# Designing a minibinder for a Gemmatimonas four-helix bundle protein

The target is a four-helix bundle protein from Gemmatimonas: MQDPANIQAWHRAIELAVRVHRITRSIRRAEAPGLASQLRRAVGSIPTNIAEGVGQPTAADCARFLSYAISSAFEVESHLVLAEKLGLRLPGIGDAIDETRQVRRMTYGLRQHFVRKAADEKAAAKGKEASRPSDLPPPP

The starting minibinder is: LEKLENLIDIYEKEFKDISDKYLPKDIKKEMNKYTEFVISFLREELEELRKKKEEDDDDDDDDDDDDDDEDDLIELLNFYKRVFMIMVRKNAK

Predicted starting complex, target first:
Amino acid sequence: MQDPANIQAWHRAIELAVRVHRITRSIRRAEAPGLASQLRRAVGSIPTNIAEGVGQPTAADCARFLSYAISSAFEVESHLVLAEKLGLRLPGIGDAIDETRQVRRMTYGLRQHFVRKAADEKAAAKGKEASRPSDLPPPP
Amino acid sequence: LEKLENLIDIYEKEFKDISDKYLPKDIKKEMNKYTEFVISFLREELEELRKKKEEDDDDDDDDDDDDDDEDDLIELLNFYKRVFMIMVRKNAK
């Protein structure tokens, strides 16, 4: 099954990975050992986990991989904020932090969609329950 | 750097051929757009690395940095190939 939102999410994550790669070129090893490699690894994990989720046969497994992508996005944000707090002069870092947050929120919304889809699949399998779902609270 | 350039050329052809052969029209258009974005970025980065090498014919000790940058770009290309093939397999009909 092809979900247009999945395509949009991993595209945004690839654009983020490109942006972060450019920022890491400005990080000198002596100033922040290991930070550039940690950033590149973490940001690459975001689109990877989104793509793995797209390949899953169940909505529940898709949501699980999206949870991994969200965790990687938190890691990227933490590294970028650390670089900023360390006083590294990295052009575009504010935009990168904002994009990381946007990608994380988009991925979270997508995950919540699949969580609801997985719940609907489970309810339908339990025998066409006579109860219609009551209004679910949208708790944001 | 010639290794990275050759890989970019090879993979660009592969992505285009696979996209044309296997993907439905609307998905092919979106995948080609992403492929172009990634390939163009990689070529821009390759050219920047070549310019640095030409400007830094002096005593700069950049071999370790160049290896990291080239390896990072190769990693990105291989990552995109993995994502591309997942999307093709899921959408080929």

All structures and binding effects described here are computed predictions, not measurements.

## Around the binder's acidic stretch

Does E48D lose or gain predicted affinity relative to its parent, the best design so far and here the starting sequence?

Result: Neither. In the binder's helix 2, E48 only grazes target R25, and the shorter aspartate has no lasting contact. Binder F79 picks up target I14, but the starting design remains the parent.

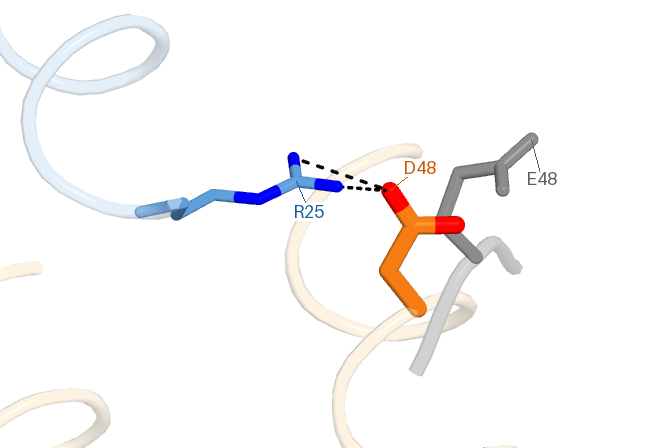
E48D beside target R25, with the old side chain in gray, the new one in orange and target residues in blue. The close-ups each come from a single predicted structure, whose polar contacts are dashed; a bond that most other predictions lack is treated as absent in the text.

How does modelled binding shift, if at all, with I74M?

Result: It doesn't shift. I74, in the binder's helix 3, has no regular partner on the target. The methionine variant cannot be placed reliably, so its contacts are unknown, and it is set aside.

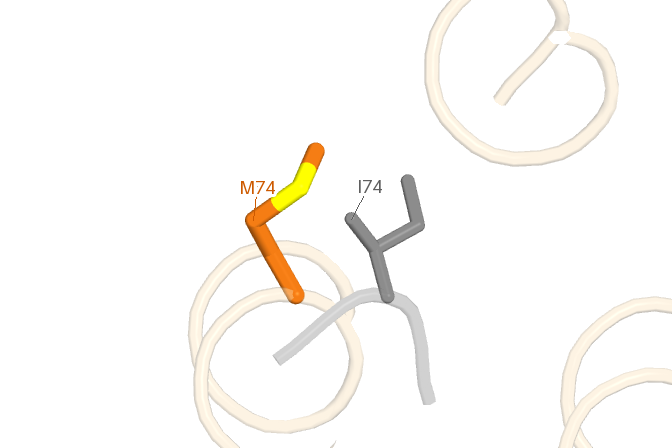
I74M, with no target residue close enough to draw.

What happens to predicted binding when the binder carries D64F?

Result: It probably stays level. This loop aspartate only brushes target R29, and phenylalanine finds nothing to settle against. The parent is unchanged.

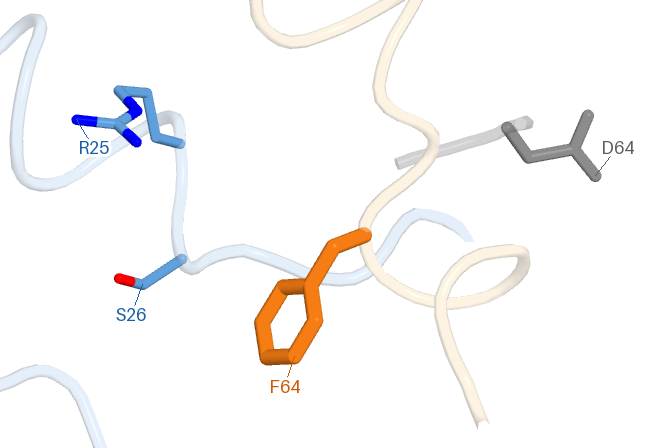
D64F near target R25 and S26, with the old binder laid onto the new pose.

Does the D72W variant lose or gain computed affinity?

Result: Neither. In helix 3, D72 forms a salt bridge with target R40. Tryptophan gives that up, but lies against target H21 and R40 and hydrogen-bonds to the R40 backbone, while binder E45 also reaches H21. The gains may simply offset the lost charge pair, and D72 stays.

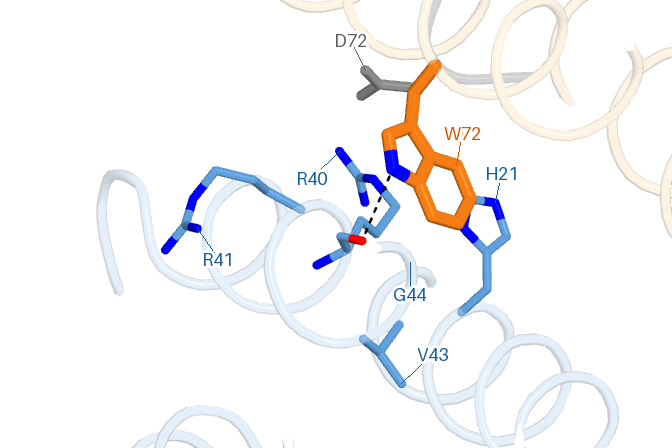
D72W among target H21, R40, R41, V43 and G44, with the old binder laid onto the new pose.

## Helix 3 and the edges of the interface

Which way, if any, does predicted binding move with L76F?

Result: It moves upward. L76 makes no consistent contact, whereas phenylalanine rests against target A17, V18 and H21. Binder L73 also comes to touch H21, and binder F79 meets target I14. The larger, flat ring seems to fill a mostly nonpolar space that leucine leaves open. L76F becomes the parent.

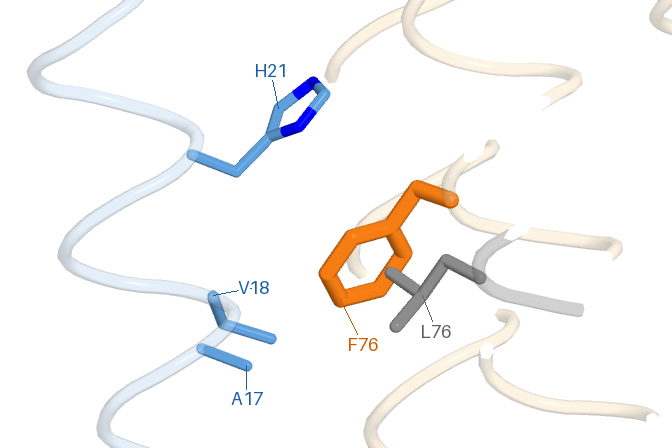
L76F with target A17, V18 and H21.

What does N91Y do to modelled binding?

Result: Binding probably holds steady. Near the end of helix 3, the parent's N91 skims target M1 and Q2. Tyrosine leans on target D3 and I7 instead, and binder K90 gains a hydrogen bond to the backbone of target V54. These peripheral contacts appear to add little, and the substitution is not kept.

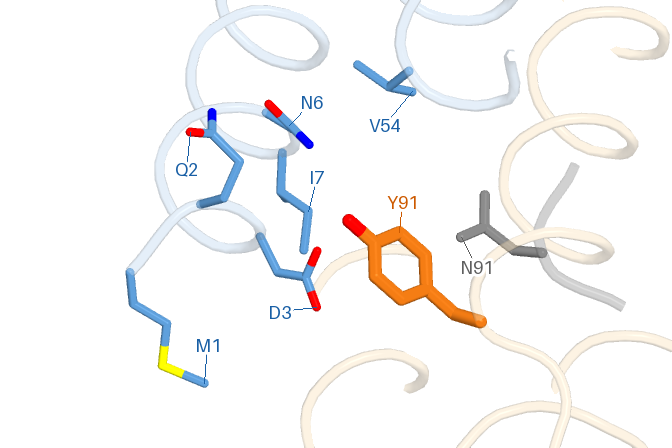
N91Y with target M1, Q2, D3, N6, I7 and V54.

Is predicted affinity lost or gained with E75Y?

Result: Neither. E75 in helix 3 has no stable contact, while tyrosine reaches target R41. Binder D69 pairs with target R40, and binder D72 hydrogen-bonds to target S37. However, binder L73 and F79 let go of target H21 and I14, respectively. This looks like an even trade, and the parent stands.

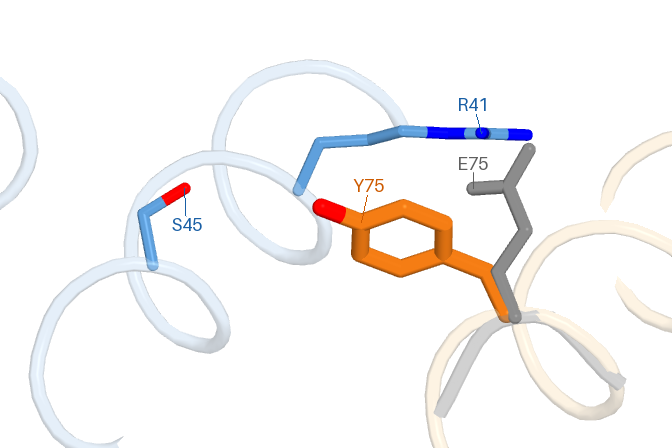
E75Y near target R41 and S45, with the old binder laid onto the new pose.

How does computed binding shift, if at all, with E30F?

Result: It shifts downward. E30 in helix 2 lightly touches target I7, and phenylalanine makes no lasting contact. So small a difference does not explain the drop, though an exposed hydrophobic ring may suit this spot less than a charged group. E30 stays.

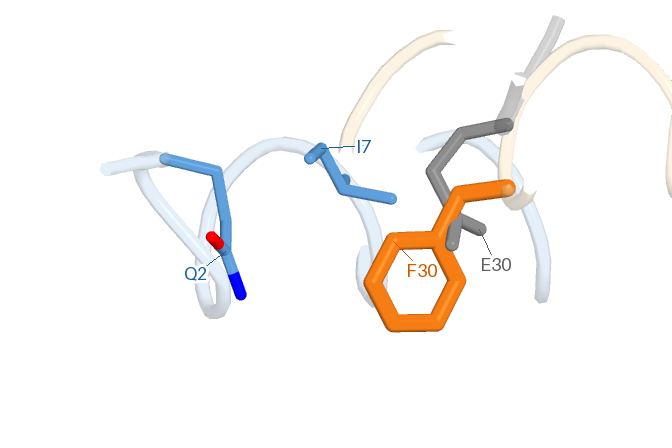
E30F near target Q2 and I7.

What happens to predicted binding if the binder carries E75D?

Result: It probably stays level. Neither glutamate nor aspartate engages the target steadily here, so shortening the side chain while keeping its charge changes little. The parent is retained.

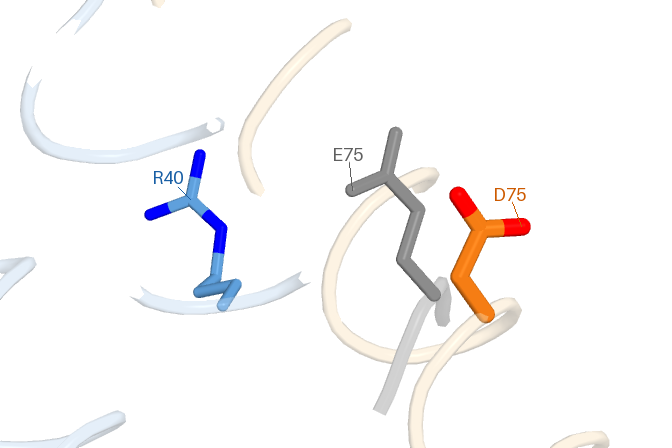
E75D near target R40.

## Facing target H11, V18 and H21

Does F76V lose or gain modelled affinity against the parent?

Result: It loses affinity. F76 covers target A17, V18 and H21, while the valine variant's position on the target is too uncertain to read contacts from. Given that leucine also does less well than phenylalanine, being hydrophobic is apparently not enough without the ring's size or shape. F76 is kept.

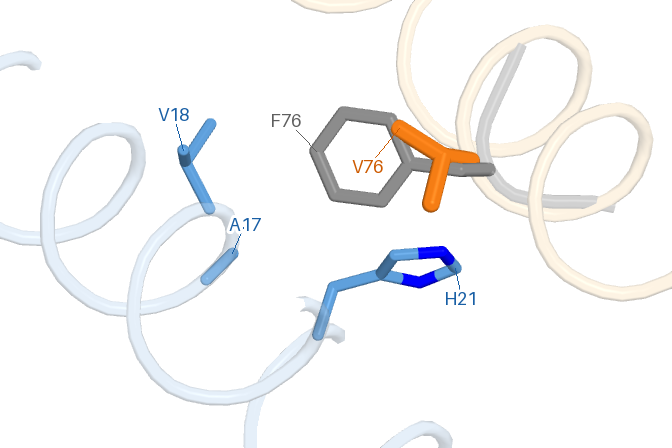
F76V with target A17, V18 and H21, the variant laid onto the earlier design's pose.

In which direction, if either, does F37R shift predicted binding?

Result: Downward. F37 in helix 2 lies against target E15 and V18. Arginine could in principle pair with E15, but it only grazes that residue and leaves V18. The contacts of binder L73 with target H21 and binder F79 with target I14 also disappear. Nonpolar cover seems more useful here than a complementary charge, so F37 stays.

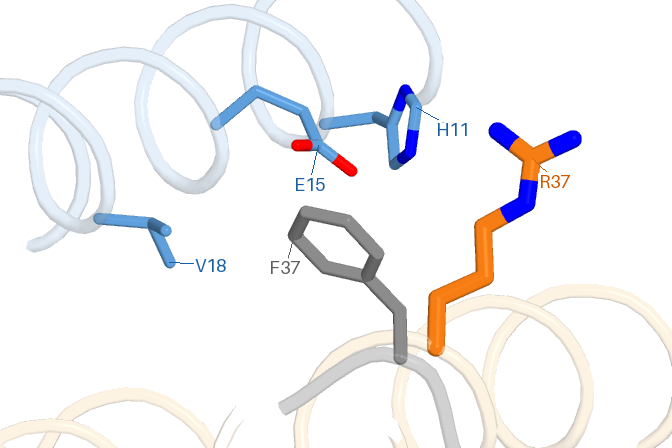
F37R with target H11, E15 and V18.

What becomes of computed binding with L73H?

Result: It probably improves. L73 in helix 3 simply touches target H21. Histidine keeps that contact, adds a hydrogen bond to H21 and extends to target R25. A ring that can both lie against a neighbor and hydrogen-bond plausibly fits this polar patch better than leucine. The new parent is L76F/L73H.

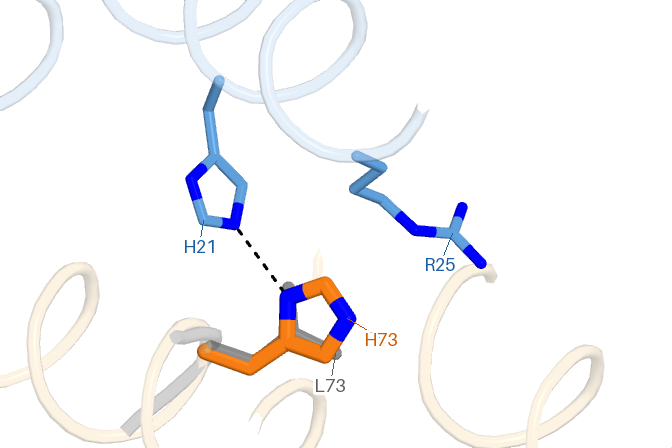
L73H with target H21 and R25.

Does the Y34Q variant lose or gain predicted affinity?

Result: It gains, by a large margin. Y34 in helix 2 sits against target W10 and H11. Glutamine keeps both, reaches target I14 and hydrogen-bonds to H11, and binder E30 now hydrogen-bonds to H11 as well. The slimmer, flexible amide probably fits more closely while giving the histidine polar partners. The parent is now L76F/L73H/Y34Q.

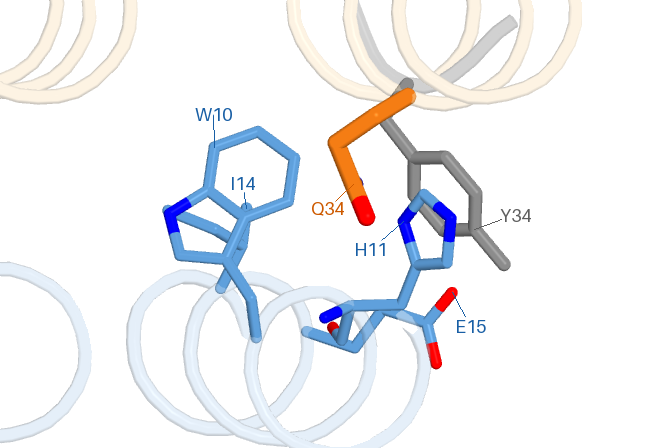
Y34Q with target W10, H11, I14 and E15.

## The acidic loop and the start of helix 3

How does modelled binding shift, if at all, with D65E?

Result: It doesn't shift. D65 has no persistent contact in this parent, and the longer glutamate forms a salt bridge with target R28. An exposed charge pair competes with water, which may be why it brings no clear benefit. D65 stays.

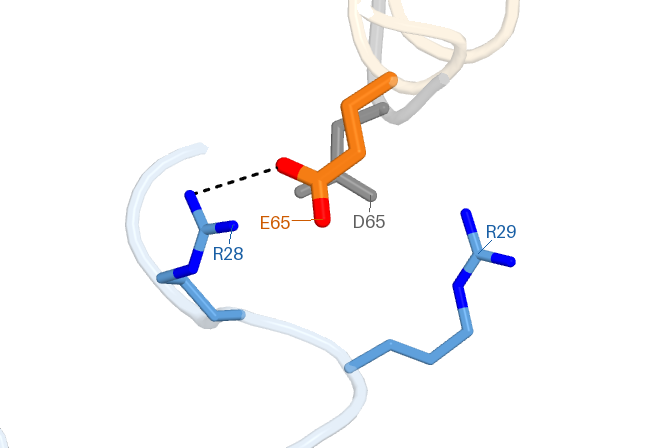
D65E near target R28 and R29.

What happens to predicted binding when the binder has D62E?

Result: It probably stays the same. This loop position has no steady hold on the target with either acidic residue, and the substitution is not carried forward.

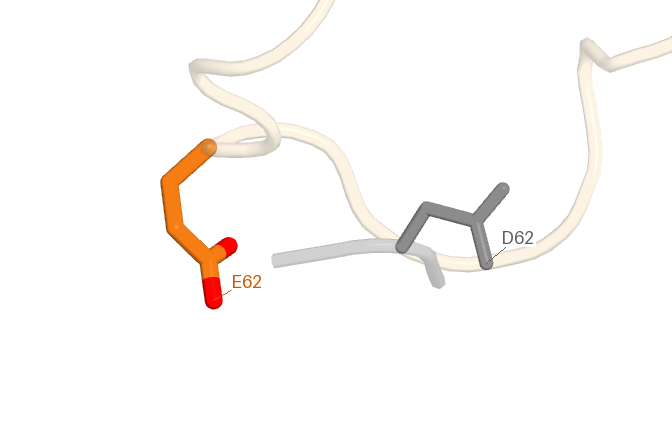
D62E, with the old binder laid onto the new pose and no target residue close enough to draw.

## The far half of helix 3

Does F79G lose or gain computed affinity relative to the parent?

Result: It loses a great deal. F79 nestles among target I14, A17, G44 and P47, and glycine abandons them all. Binder V83 also loses target P47, and the hydrogen bond from binder E30 to target H11 goes. Salt bridges to target R25 and R29 reshuffle without compensating. Removing the ring likely leaves a cavity, and glycine may also loosen the helix. F79 is kept.

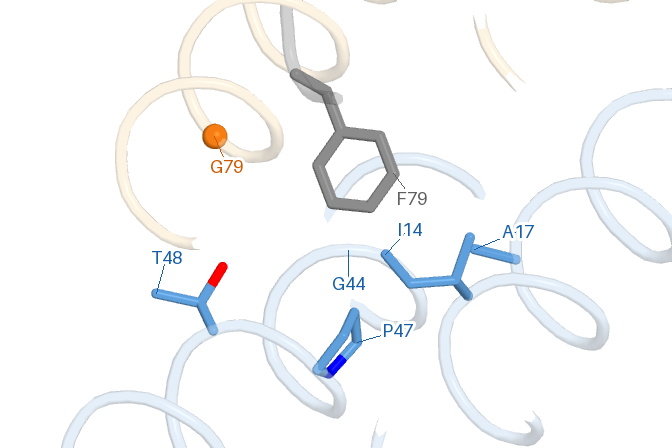
F79G with target I14, A17, G44, P47 and T48.

Which way, if any, does predicted binding move with M87Y?

Result: It moves downward. Methionine and tyrosine both contact target W10 and A51, but binder K90 loses its hydrogen bond to the backbone of target E52. The bulkier, stiffer ring may nudge this end of the helix out of place, though the contacts offer only a partial explanation. M87 stays.

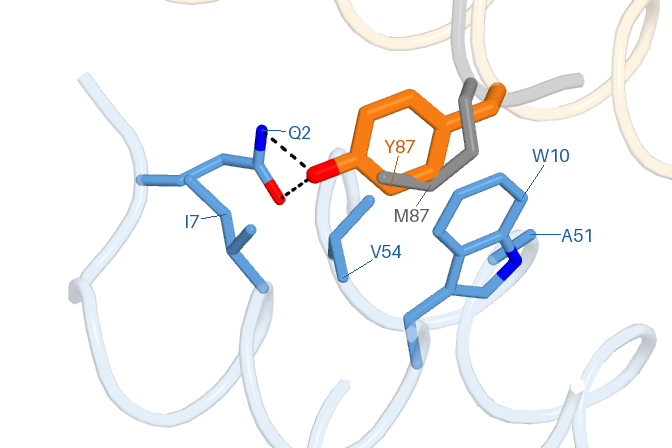
M87Y with target Q2, I7, W10, A51 and V54.

What does K90M do to modelled binding?

Result: Binding probably stays level. K90 touches target V54 and holds target E52 through a salt bridge and a backbone hydrogen bond. Methionine simply rests against target E52 and G55, while binder R89 takes over the salt bridge, perhaps making up the difference. The parent is unchanged.

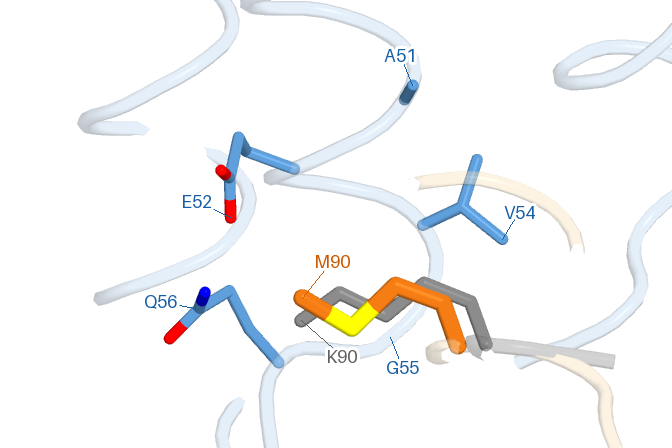
K90M with target A51, E52, V54, G55 and Q56.

## What this target wants from a binder

The best design is L76F/L73H/Y34Q, which is predicted to bind far better than the starting minibinder and has a confidently modelled interface.

Its sequence is: LEKLENLIDIYEKEFKDISDKYLPKDIKKEMNKQTEFVISFLREELEELRKKKEEDDDDDDDDDDDDDDEDDHIEFLNFYKRVFMIMVRKNAK

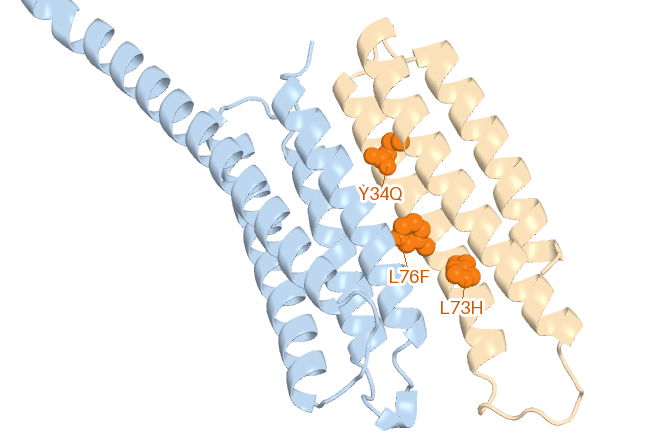
The whole final complex, with the target in pale blue, the binder in pale orange and the side chains that differ from the start as orange spheres.

The predictions favor an aromatic center. Binder F76 covers target A17, V18 and H21, binder F79 fills the space by target I14, A17, G44 and P47, and binder F37 lies over target E15 and V18. Flexible M87 suits the spot by target W10 and A51. Binder M31, F41, Y80, V83 and I86 extend this surface, though none is tested by substitution.

At the target's histidines, the predictions favor side chains that combine close contact with hydrogen bonding: binder Q34, supported by E30, at target H11, and binder H73 at target H21. Around them, acidic binder residues pair with target R22, R25, R29 and R40. This rim looks tolerant, since adding or trading a salt bridge there leaves predicted binding about level.

The modelled losses argue against shrinking binder F76 or F79, replacing F37 with arginine, or putting phenylalanine at 30 or tyrosine at 87. Extra aromatics at 64, 72, 75 and 91 bring no predicted benefit, so a ring appears to pay only where the target offers it a fitting space.